Side-chain replacements in a minibinder against bacterial methionine–tRNA ligase

The binder covered a patch of strands and loops on bacterial methionine–tRNA ligase, including a lysine-rich loop and a stretch carrying an arginine and two adjacent methionines. All structures and effects on binding described here came from computation, and none was measured.

Target sequence: MKSLDADKKASKTTNSTSEAAPEKEEVIDFSKVKVEPLFEEFVDFDTFSKSDFRAVKVKACEAVKKSKKLLQFTLDDGTGTDRTILSGIHAYYEPEELVGKTLIAITNLPPRAMMGIESCGMLLSAIHEEEGEEKLHLLMVDNHIPAGAKLY

Starting binder, 89 residues: SLDEELVEAAYEYLKELAEALLENAETEKEFGKGLRLLFAAFYAIVAAYEEVDPELGKKVSDKLFEVFDDAIDAYERGLRRGKWPVEFQ

Modelled complex:
């Protein structure tokens, strides 16, 4: 639950010390939320089943040199070999707040090279609009869930 | 200055190339190919400028990277939404 927000980055934090988030949950005015329309076509179950979604743990995260948008994640996917994923979410997250988190990745997209770095998969986020402003939430799950646990 | 004019000329060239390669990409694979070509062009331009003057090469590299950042952002929008082409500009 991202709303563990005790570690939430405060925009100014003069003396907000770190207490800004521990109301255990944010209160969202859902009357001001817009989301994309639902799907246009059904997907068949065989196609859905081909996607390999896993819990992954963030071992390291760093900004990609020269990029204002890319973060490079080094992930434990349960295999014993580090997995690298690049994601353009730096506008929403700083690297230090992500280390140690458990995220959700699709692991079986074809690898693609960006900036000379091979990116293997994609981290899942929820996106909505609130009062005309796009919001992105990286999906974070319970840290008790082990790396490599498969989602269905 | 001449340096500023040279940097701006390189930027406009790469931006126009990015538009030509990416705005009409109708699949993830086509966009990805466009990105690889754009990256190759970026490296070639930077290498040429660095050979003339390392400081000019640095300035060109920093400026040209703005084009690549925008292209990456568009690529990720296409990936997340499963919709192509994406608006690059």
């Amino acid at each position: 639950m991202k709303s563990l927000d005790a570690d939430k980055k405060a925009s100014k934090t003069t003396n907000s010390t770190s207490e800004a988030a521990p109301e255990k949950e944010e209160v969202i005015d859902f009357s001001k939320v817009k989301v994309e329309p639902l799907f246009e076509e059904f997907v068949d179950f065989d196609t859905f089943s081909k996607s390999d979604f896993r819990a992954v743990k963030v071992k390291a995260c760093e900004a990609v040199k020269k990029s204002k948008k890319l973060l490079q994640f080094t992930l434990d996917d349960g295999t014993g070999t580090d997995r690298t994923i690049l994601s353009g979410i730096h506008a929403y997250y700083e690297p230090e707040e992500l280390v140690g988190k458990t995220l959700i990745a699709i692991t079986n997209l074809p690898p693609r090279a960006m900036m000379g770095i091979e990116s293997c998969g994609m981290l899942l986020s929820a996106i909505h609009e609130e009062e005309g402003e796009e919001k992105l939430h990286l999906l974070m799950v319970d840290n008790h869930i082990p790396a490599g646990a498969k989602l269905y | 200055s001449l340096d500023e004019e040279l940097v701006e000329a390189a930027y406009e060239y790469l931006k126009e190339l990015a538009e030509a390669l990416l705005e009409n990409a109708e699949t993830e694979k086509e966009f990805g190919k466009g990105l690889r070509l754009l990256f190759a062009a970026f490296y070639a331009i930077v290498a040429a400028y660095e050979e003339v003057d390392p400081e000019l090469g640095k300035k060109v590299s920093d400026k040209l990277f703005e084009v690549f950042d925008d292209a990456i952002d568009a690529y990720e929008r296409g990936l997340r939404r499963g919709k192509w082409p994406v608006e690059f500009q």

Each round was compared with the reference, the best design up to that point. Target residues are labelled as such, and all others belong to the binder.

Round 1, F42→Y + D62→W, ranked better than the start and became the reference. Neither original residue had a steady contact. On helix 3, W62 now lay against target K65 and K66, whose long aliphatic stems can suit an aromatic ring, while Y42 on helix 2 only grazed target K66. The two contributions were not separated.

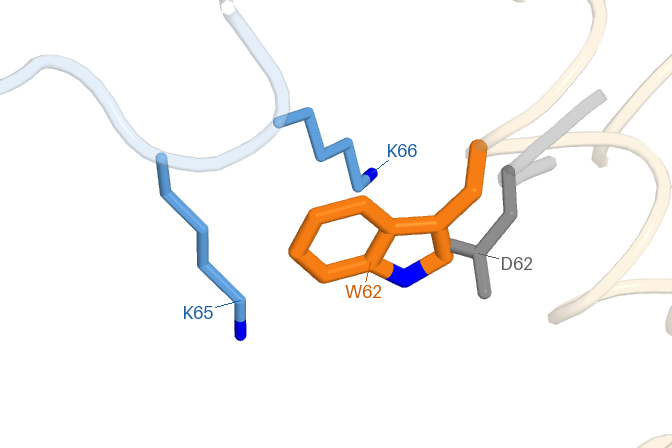
D62→W beside target K65 and K66, with the old side chain gray, the new one orange and target residues blue. Only one of the repeated predictions is pictured each time, with dashes for its possible hydrogen bonds; some don't hold up in repeat predictions, and the text doesn't count them.

In round 2, R36→D + K58→E ranked far higher and was carried forward. D36 on helix 2 brushed target R112 and A113, where the arginine had held no contact, and position 58 stayed free. Elsewhere, E28 gained a salt bridge to target R112, and Y75 met target M114. Both replacements turned positive charge negative, which plausibly suited this basic surface.

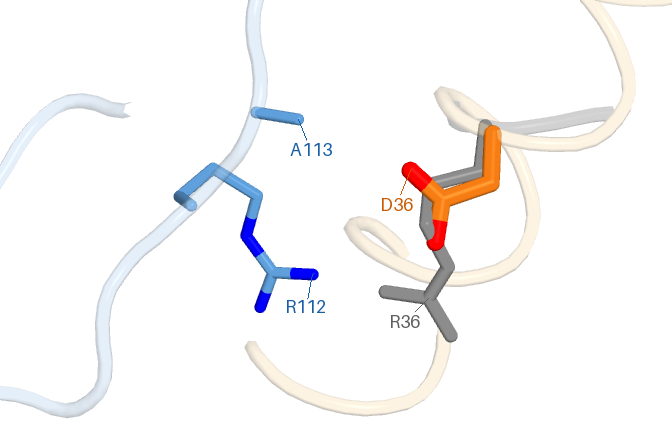
R36→D near target R112 and A113.

F65→N, in round 3, ranked worse and was dropped. The phenylalanine on helix 3 had rested against target K66, S67 and M115, spanning two loops. The smaller, polar asparagine no longer reached target S67, and a new salt bridge from E58 to target K66 apparently did not compensate.

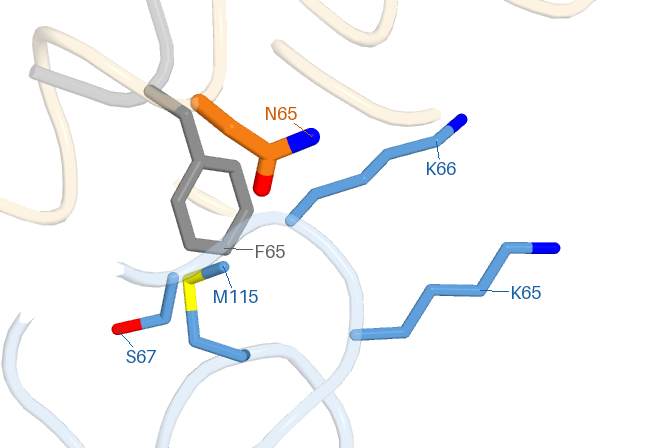
F65→N with target K65, K66, S67 and M115.

Round 4 combined I72→W + R80→K on helix 3 and ranked about the same, so the reference stood. Tryptophan kept the isoleucine's contacts with target L70 and M114 and added target L86, R112 and S119, with a hydrogen bond to the target L86 backbone. K80 reached target M122 but lacked the arginine's salt bridge to target E134, and D73 lost its bridge to target K69. Gains and losses may have cancelled.

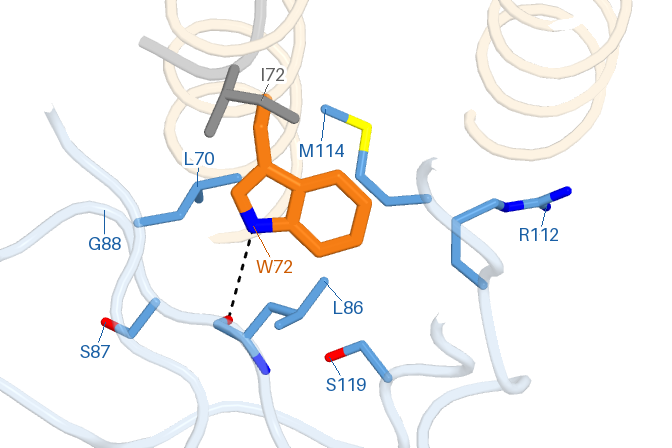
I72→W among target L70, L86, R112, M114 and S119.

With S61→W + F65→Y, round 5 was predicted to bind far more weakly and was set aside. The serine's hydrogen bond to target K66 gave way to a bulky ring against target K66 and M115. Y65 hydrogen-bonded to target S67 but left target K66 and M115, and D69 stopped packing against target S67. The tryptophan may have crowded its neighbour out of place.

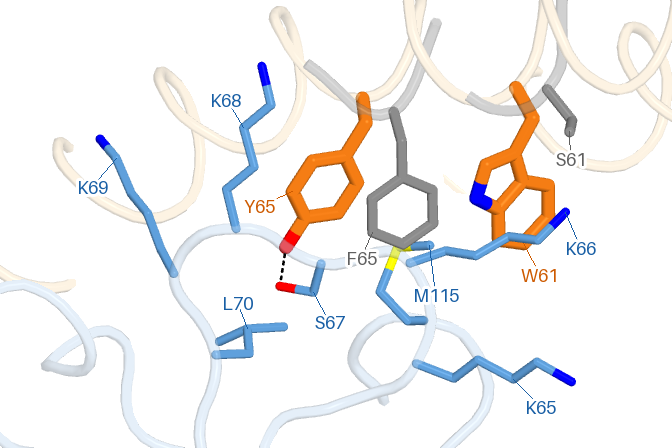
S61→W and F65→Y with target K66, S67 and M115.

R80→M left the ranking essentially unchanged in round 6 and was not kept. Methionine stayed against target I127 and added target M122, while the salt bridge to target E134 disappeared. As with lysine at this position, that bridge seemed dispensable.

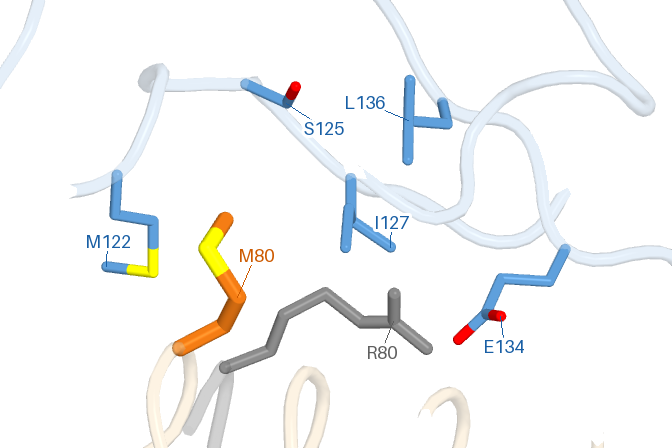
R80→M near target M122, I127 and E134.

Round 7, F39→E, ranked higher and gave the next reference. The phenylalanine on helix 2 had leaned on target M115 and G116. Glutamate still touched target M115 and also hydrogen-bonded to its backbone, a likely advantage over the nonpolar ring. Elsewhere, the G32 backbone bonded to target R112, Y43 met target M115 and E66 paired with target K68, while the contacts that E28 and Y75 had gained in round 2 lapsed.

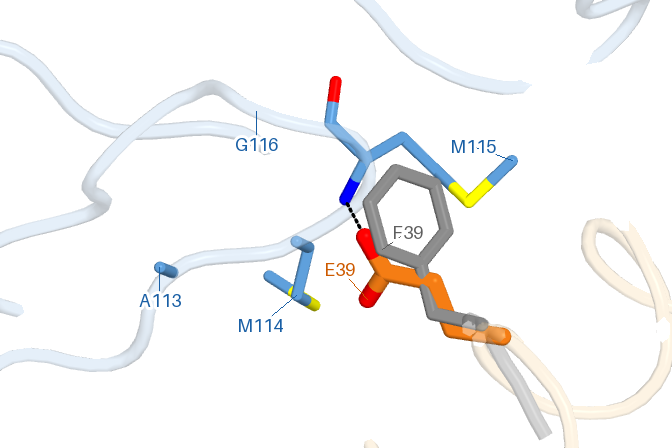
F39→E alongside target A113, M114, M115 and G116.

In round 8, K33→D ranked level with the reference, which was retained. The lysine on helix 2 had only skimmed target R112, and aspartate found no lasting partner. Charge at this peripheral position appeared to matter little.

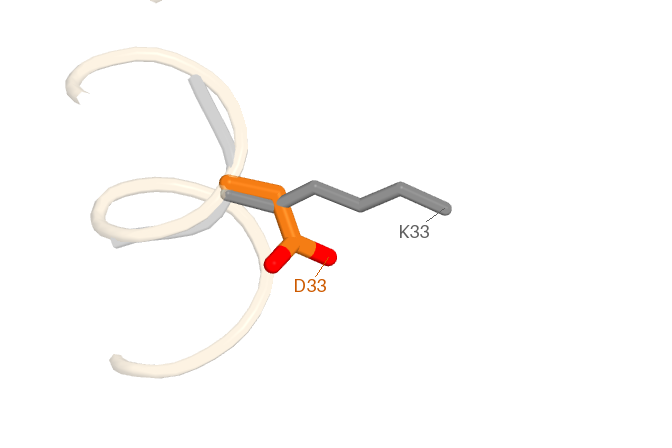
K33→D, with no target residue close enough to be drawn.

E76→H ranked lower in round 9 and was discarded. The glutamate on helix 3 had lain against target S87 and hydrogen-bonded to the backbone of target G88. Histidine made only glancing contact with target L86, S87 and G88, probably because its ring could not reproduce the carboxylate's reach and geometry.

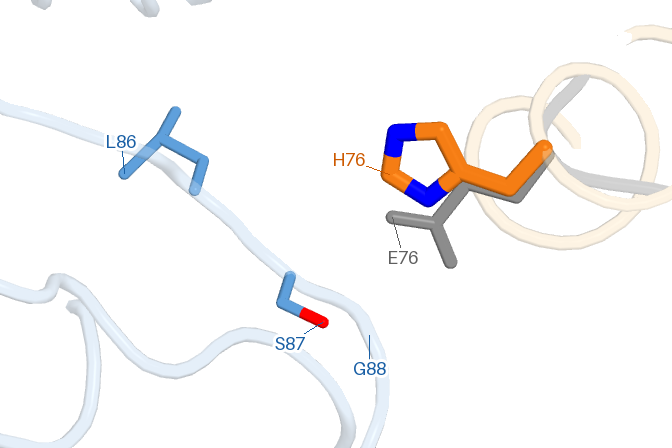
E76→H beside target L86, S87 and G88.

Round 10, W62→D + F65→Y, ranked about the same and left the reference in place. D62 exchanged the tryptophan's packing for a salt bridge to target K66, which E58 also engaged. Y65 preserved the phenylalanine's contacts with target K66, S67 and M115. Tyrosine was tolerated in this setting, suggesting that the loss in round 5 came from W61 or from that particular combination.

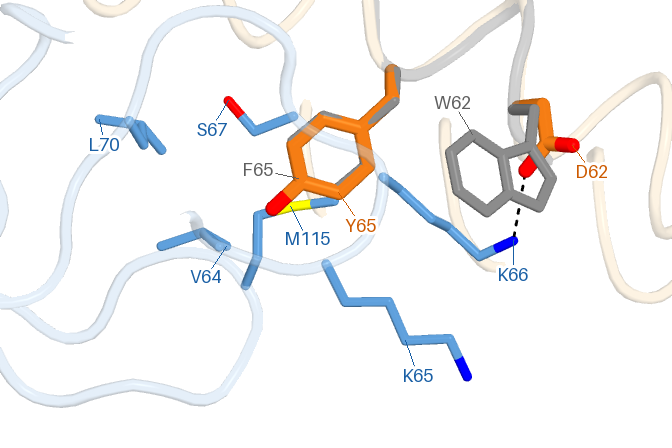
W62→D and F65→Y with target K65, K66, S67 and M115.

The pair S61→Q + D70→A ranked worse in round 11 and was not adopted. Glutamine retained the serine's hydrogen bond and packing with target K66, whereas alanine gave up the salt bridge to target K69. That lost charge pair was a plausible cause, but Y43 also left target M115, and neither replacement was tested alone.

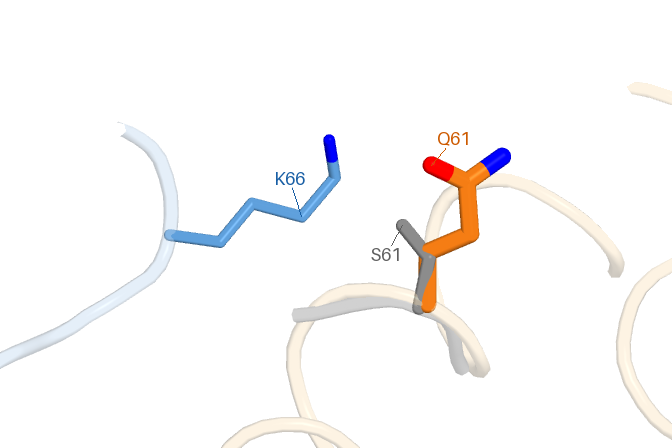
S61→Q next to target K66.

For E39→M, in round 12, weaker binding was predicted, and E39 stayed. Methionine still touched target M115 but lacked the hydrogen bond to its backbone, supporting the idea that this position benefited from a polar tip.

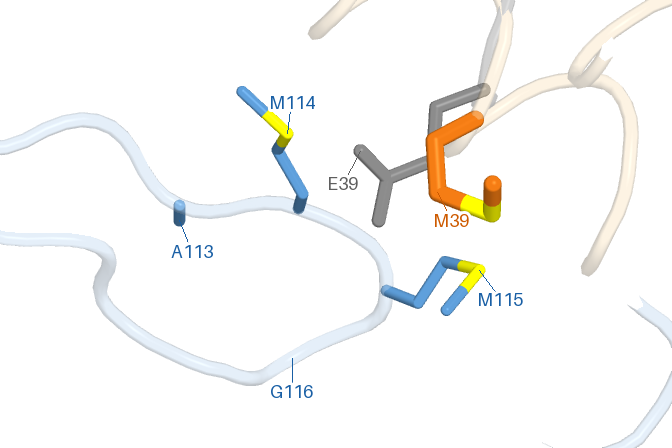
E39→M with target A113, M114, M115 and G116.

Round 13, F65→I, ranked lower and was dropped. Like asparagine, isoleucine held target K66 and M115 but missed target S67. E39 and Y43 also lost their packing against target M115, as did W62 against target K65. A hydrophobic side chain without the ring's span seemed insufficient.

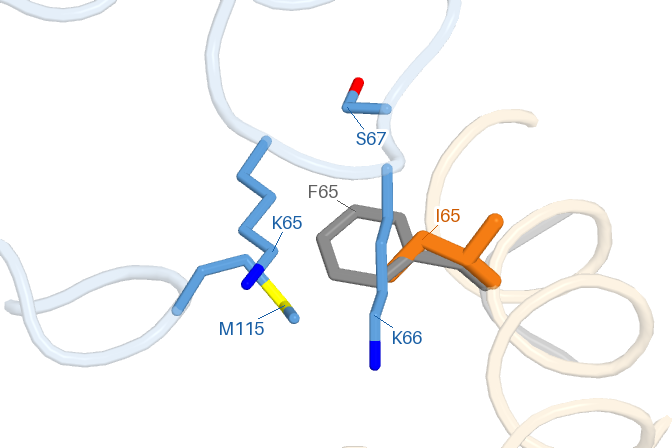
F65→I among target K65, K66, S67 and M115.

Y75→Q followed in round 14, ranked worse and was not kept. The tyrosine on helix 3 had both lain against target R112 and hydrogen-bonded to it, and glutamine kept only the packing. The G32 hydrogen bond and a D36 salt bridge to the same arginine vanished too, so the tyrosine may have positioned it for those partners.

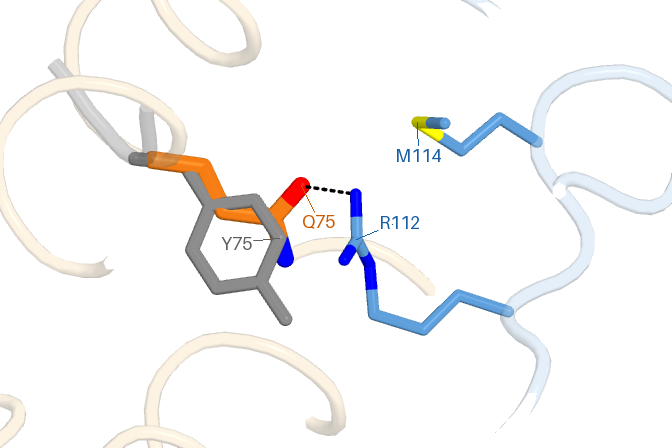
Y75→Q near target R112 and M114.

In round 15, W62→D + D69→E ranked lower, leaving the reference unchanged. D62 again traded packing for a salt bridge to target K66. E69 kept the aspartate's hydrogen bonds to target S67 and the target K68 backbone and added one to the target K69 backbone, yet E39, Y42 and Y43 all lost packing against target M115. Since D62 had been tolerated in round 10, the longer acid may have shifted the binder, though it was not isolated.

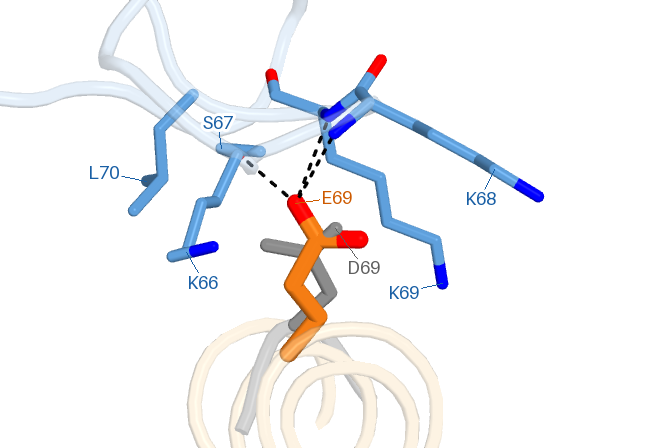
D69→E against target S67, K68 and K69.

E39→L, in round 16, was predicted to bind more weakly and was set aside. Leucine touched target M115 without the glutamate's backbone hydrogen bond, Y42 and Y43 withdrew from that methionine, and E66 lost its bridge to target K68. Phenylalanine, methionine and leucine had now all ranked below glutamate here.

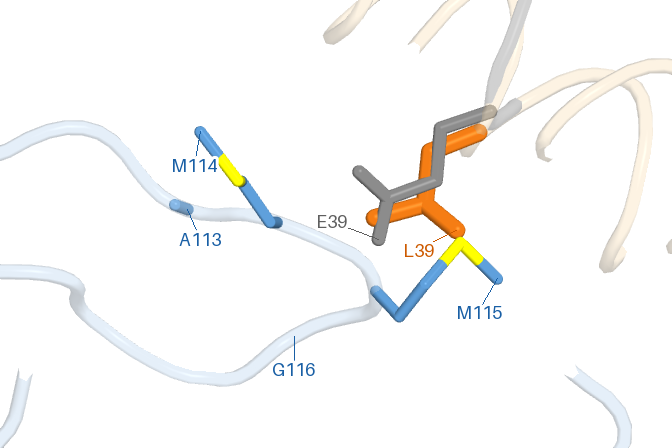
E39→L beside target A113, M114, M115 and G116.

Round 17, D69→Q, ranked far worse and was discarded. Glutamine still hydrogen-bonded to target S67 and the adjoining loop backbone, but no longer packed against that serine, and the E66 bridge to target K68 broke. These modest changes hardly explained so large a drop. Removing a negative charge beside the lysine-rich loop may have mattered more.

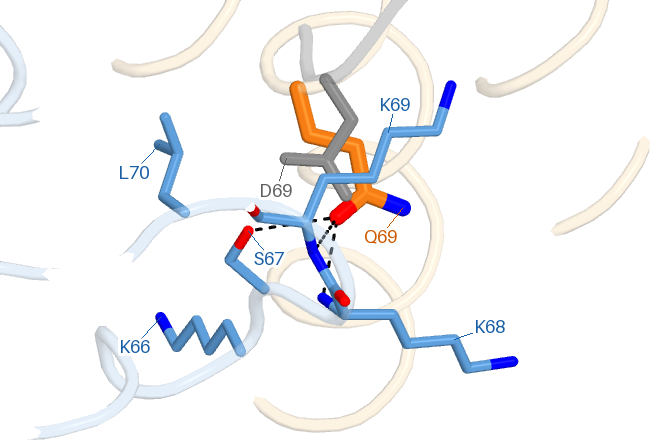
D69→Q with target S67, K68 and K69.

With F68→M, round 18 was predicted to bind more tightly and became the reference. The phenylalanine on helix 3 had touched target M114 and M115. Methionine touched only the latter, while D69 gained a hydrogen bond to the target K69 backbone. A flexible side chain may have let the helix settle, although the contacts alone did not establish why it helped.

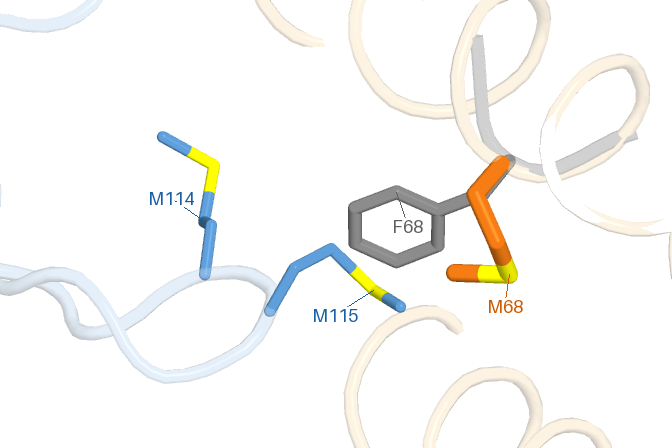
F68→M next to target M114 and M115.

The round 18 design was the best overall, ranking far better than the start with a confidently predicted interface. It carried R36→D + F39→E + F42→Y + K58→E + D62→W + F68→M.

Final binder: SLDEELVEAAYEYLKELAEALLENAETEKEFGKGLDLLEAAYYAIVAAYEEVDPELGEKVSWKLFEVMDDAIDAYERGLRRGKWPVEFQ

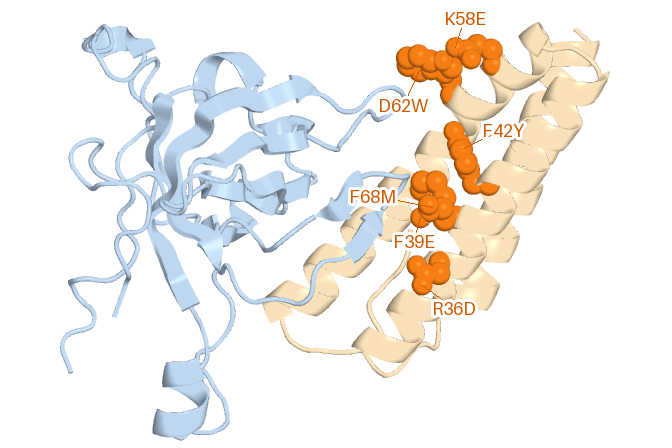
The final complex, with the target pale blue, the binder pale orange and side chains that differ from the start as orange spheres.

Overall, the predictions favored an acidic binder face with well-fitted packing. Along the target's lysine-rich loop, they favored a short acid at 69, an aromatic ring at 65 and, less certainly, a small serine at 61 and an acid at 70. Around target M115, they preferred a hydrogen-bonding glutamate at 39 and a flexible methionine at 68. Target R112 was served by Y75 together with D36, and the target G88 backbone by E76. Positions 33 and 80 tolerated change, as did 62 and 72 within paired replacements. The choices to avoid were hydrophobic residues at 39, ringless residues at 65, glutamine at 69 or 75, histidine at 76, and probably added bulk at 61 or added length at 69.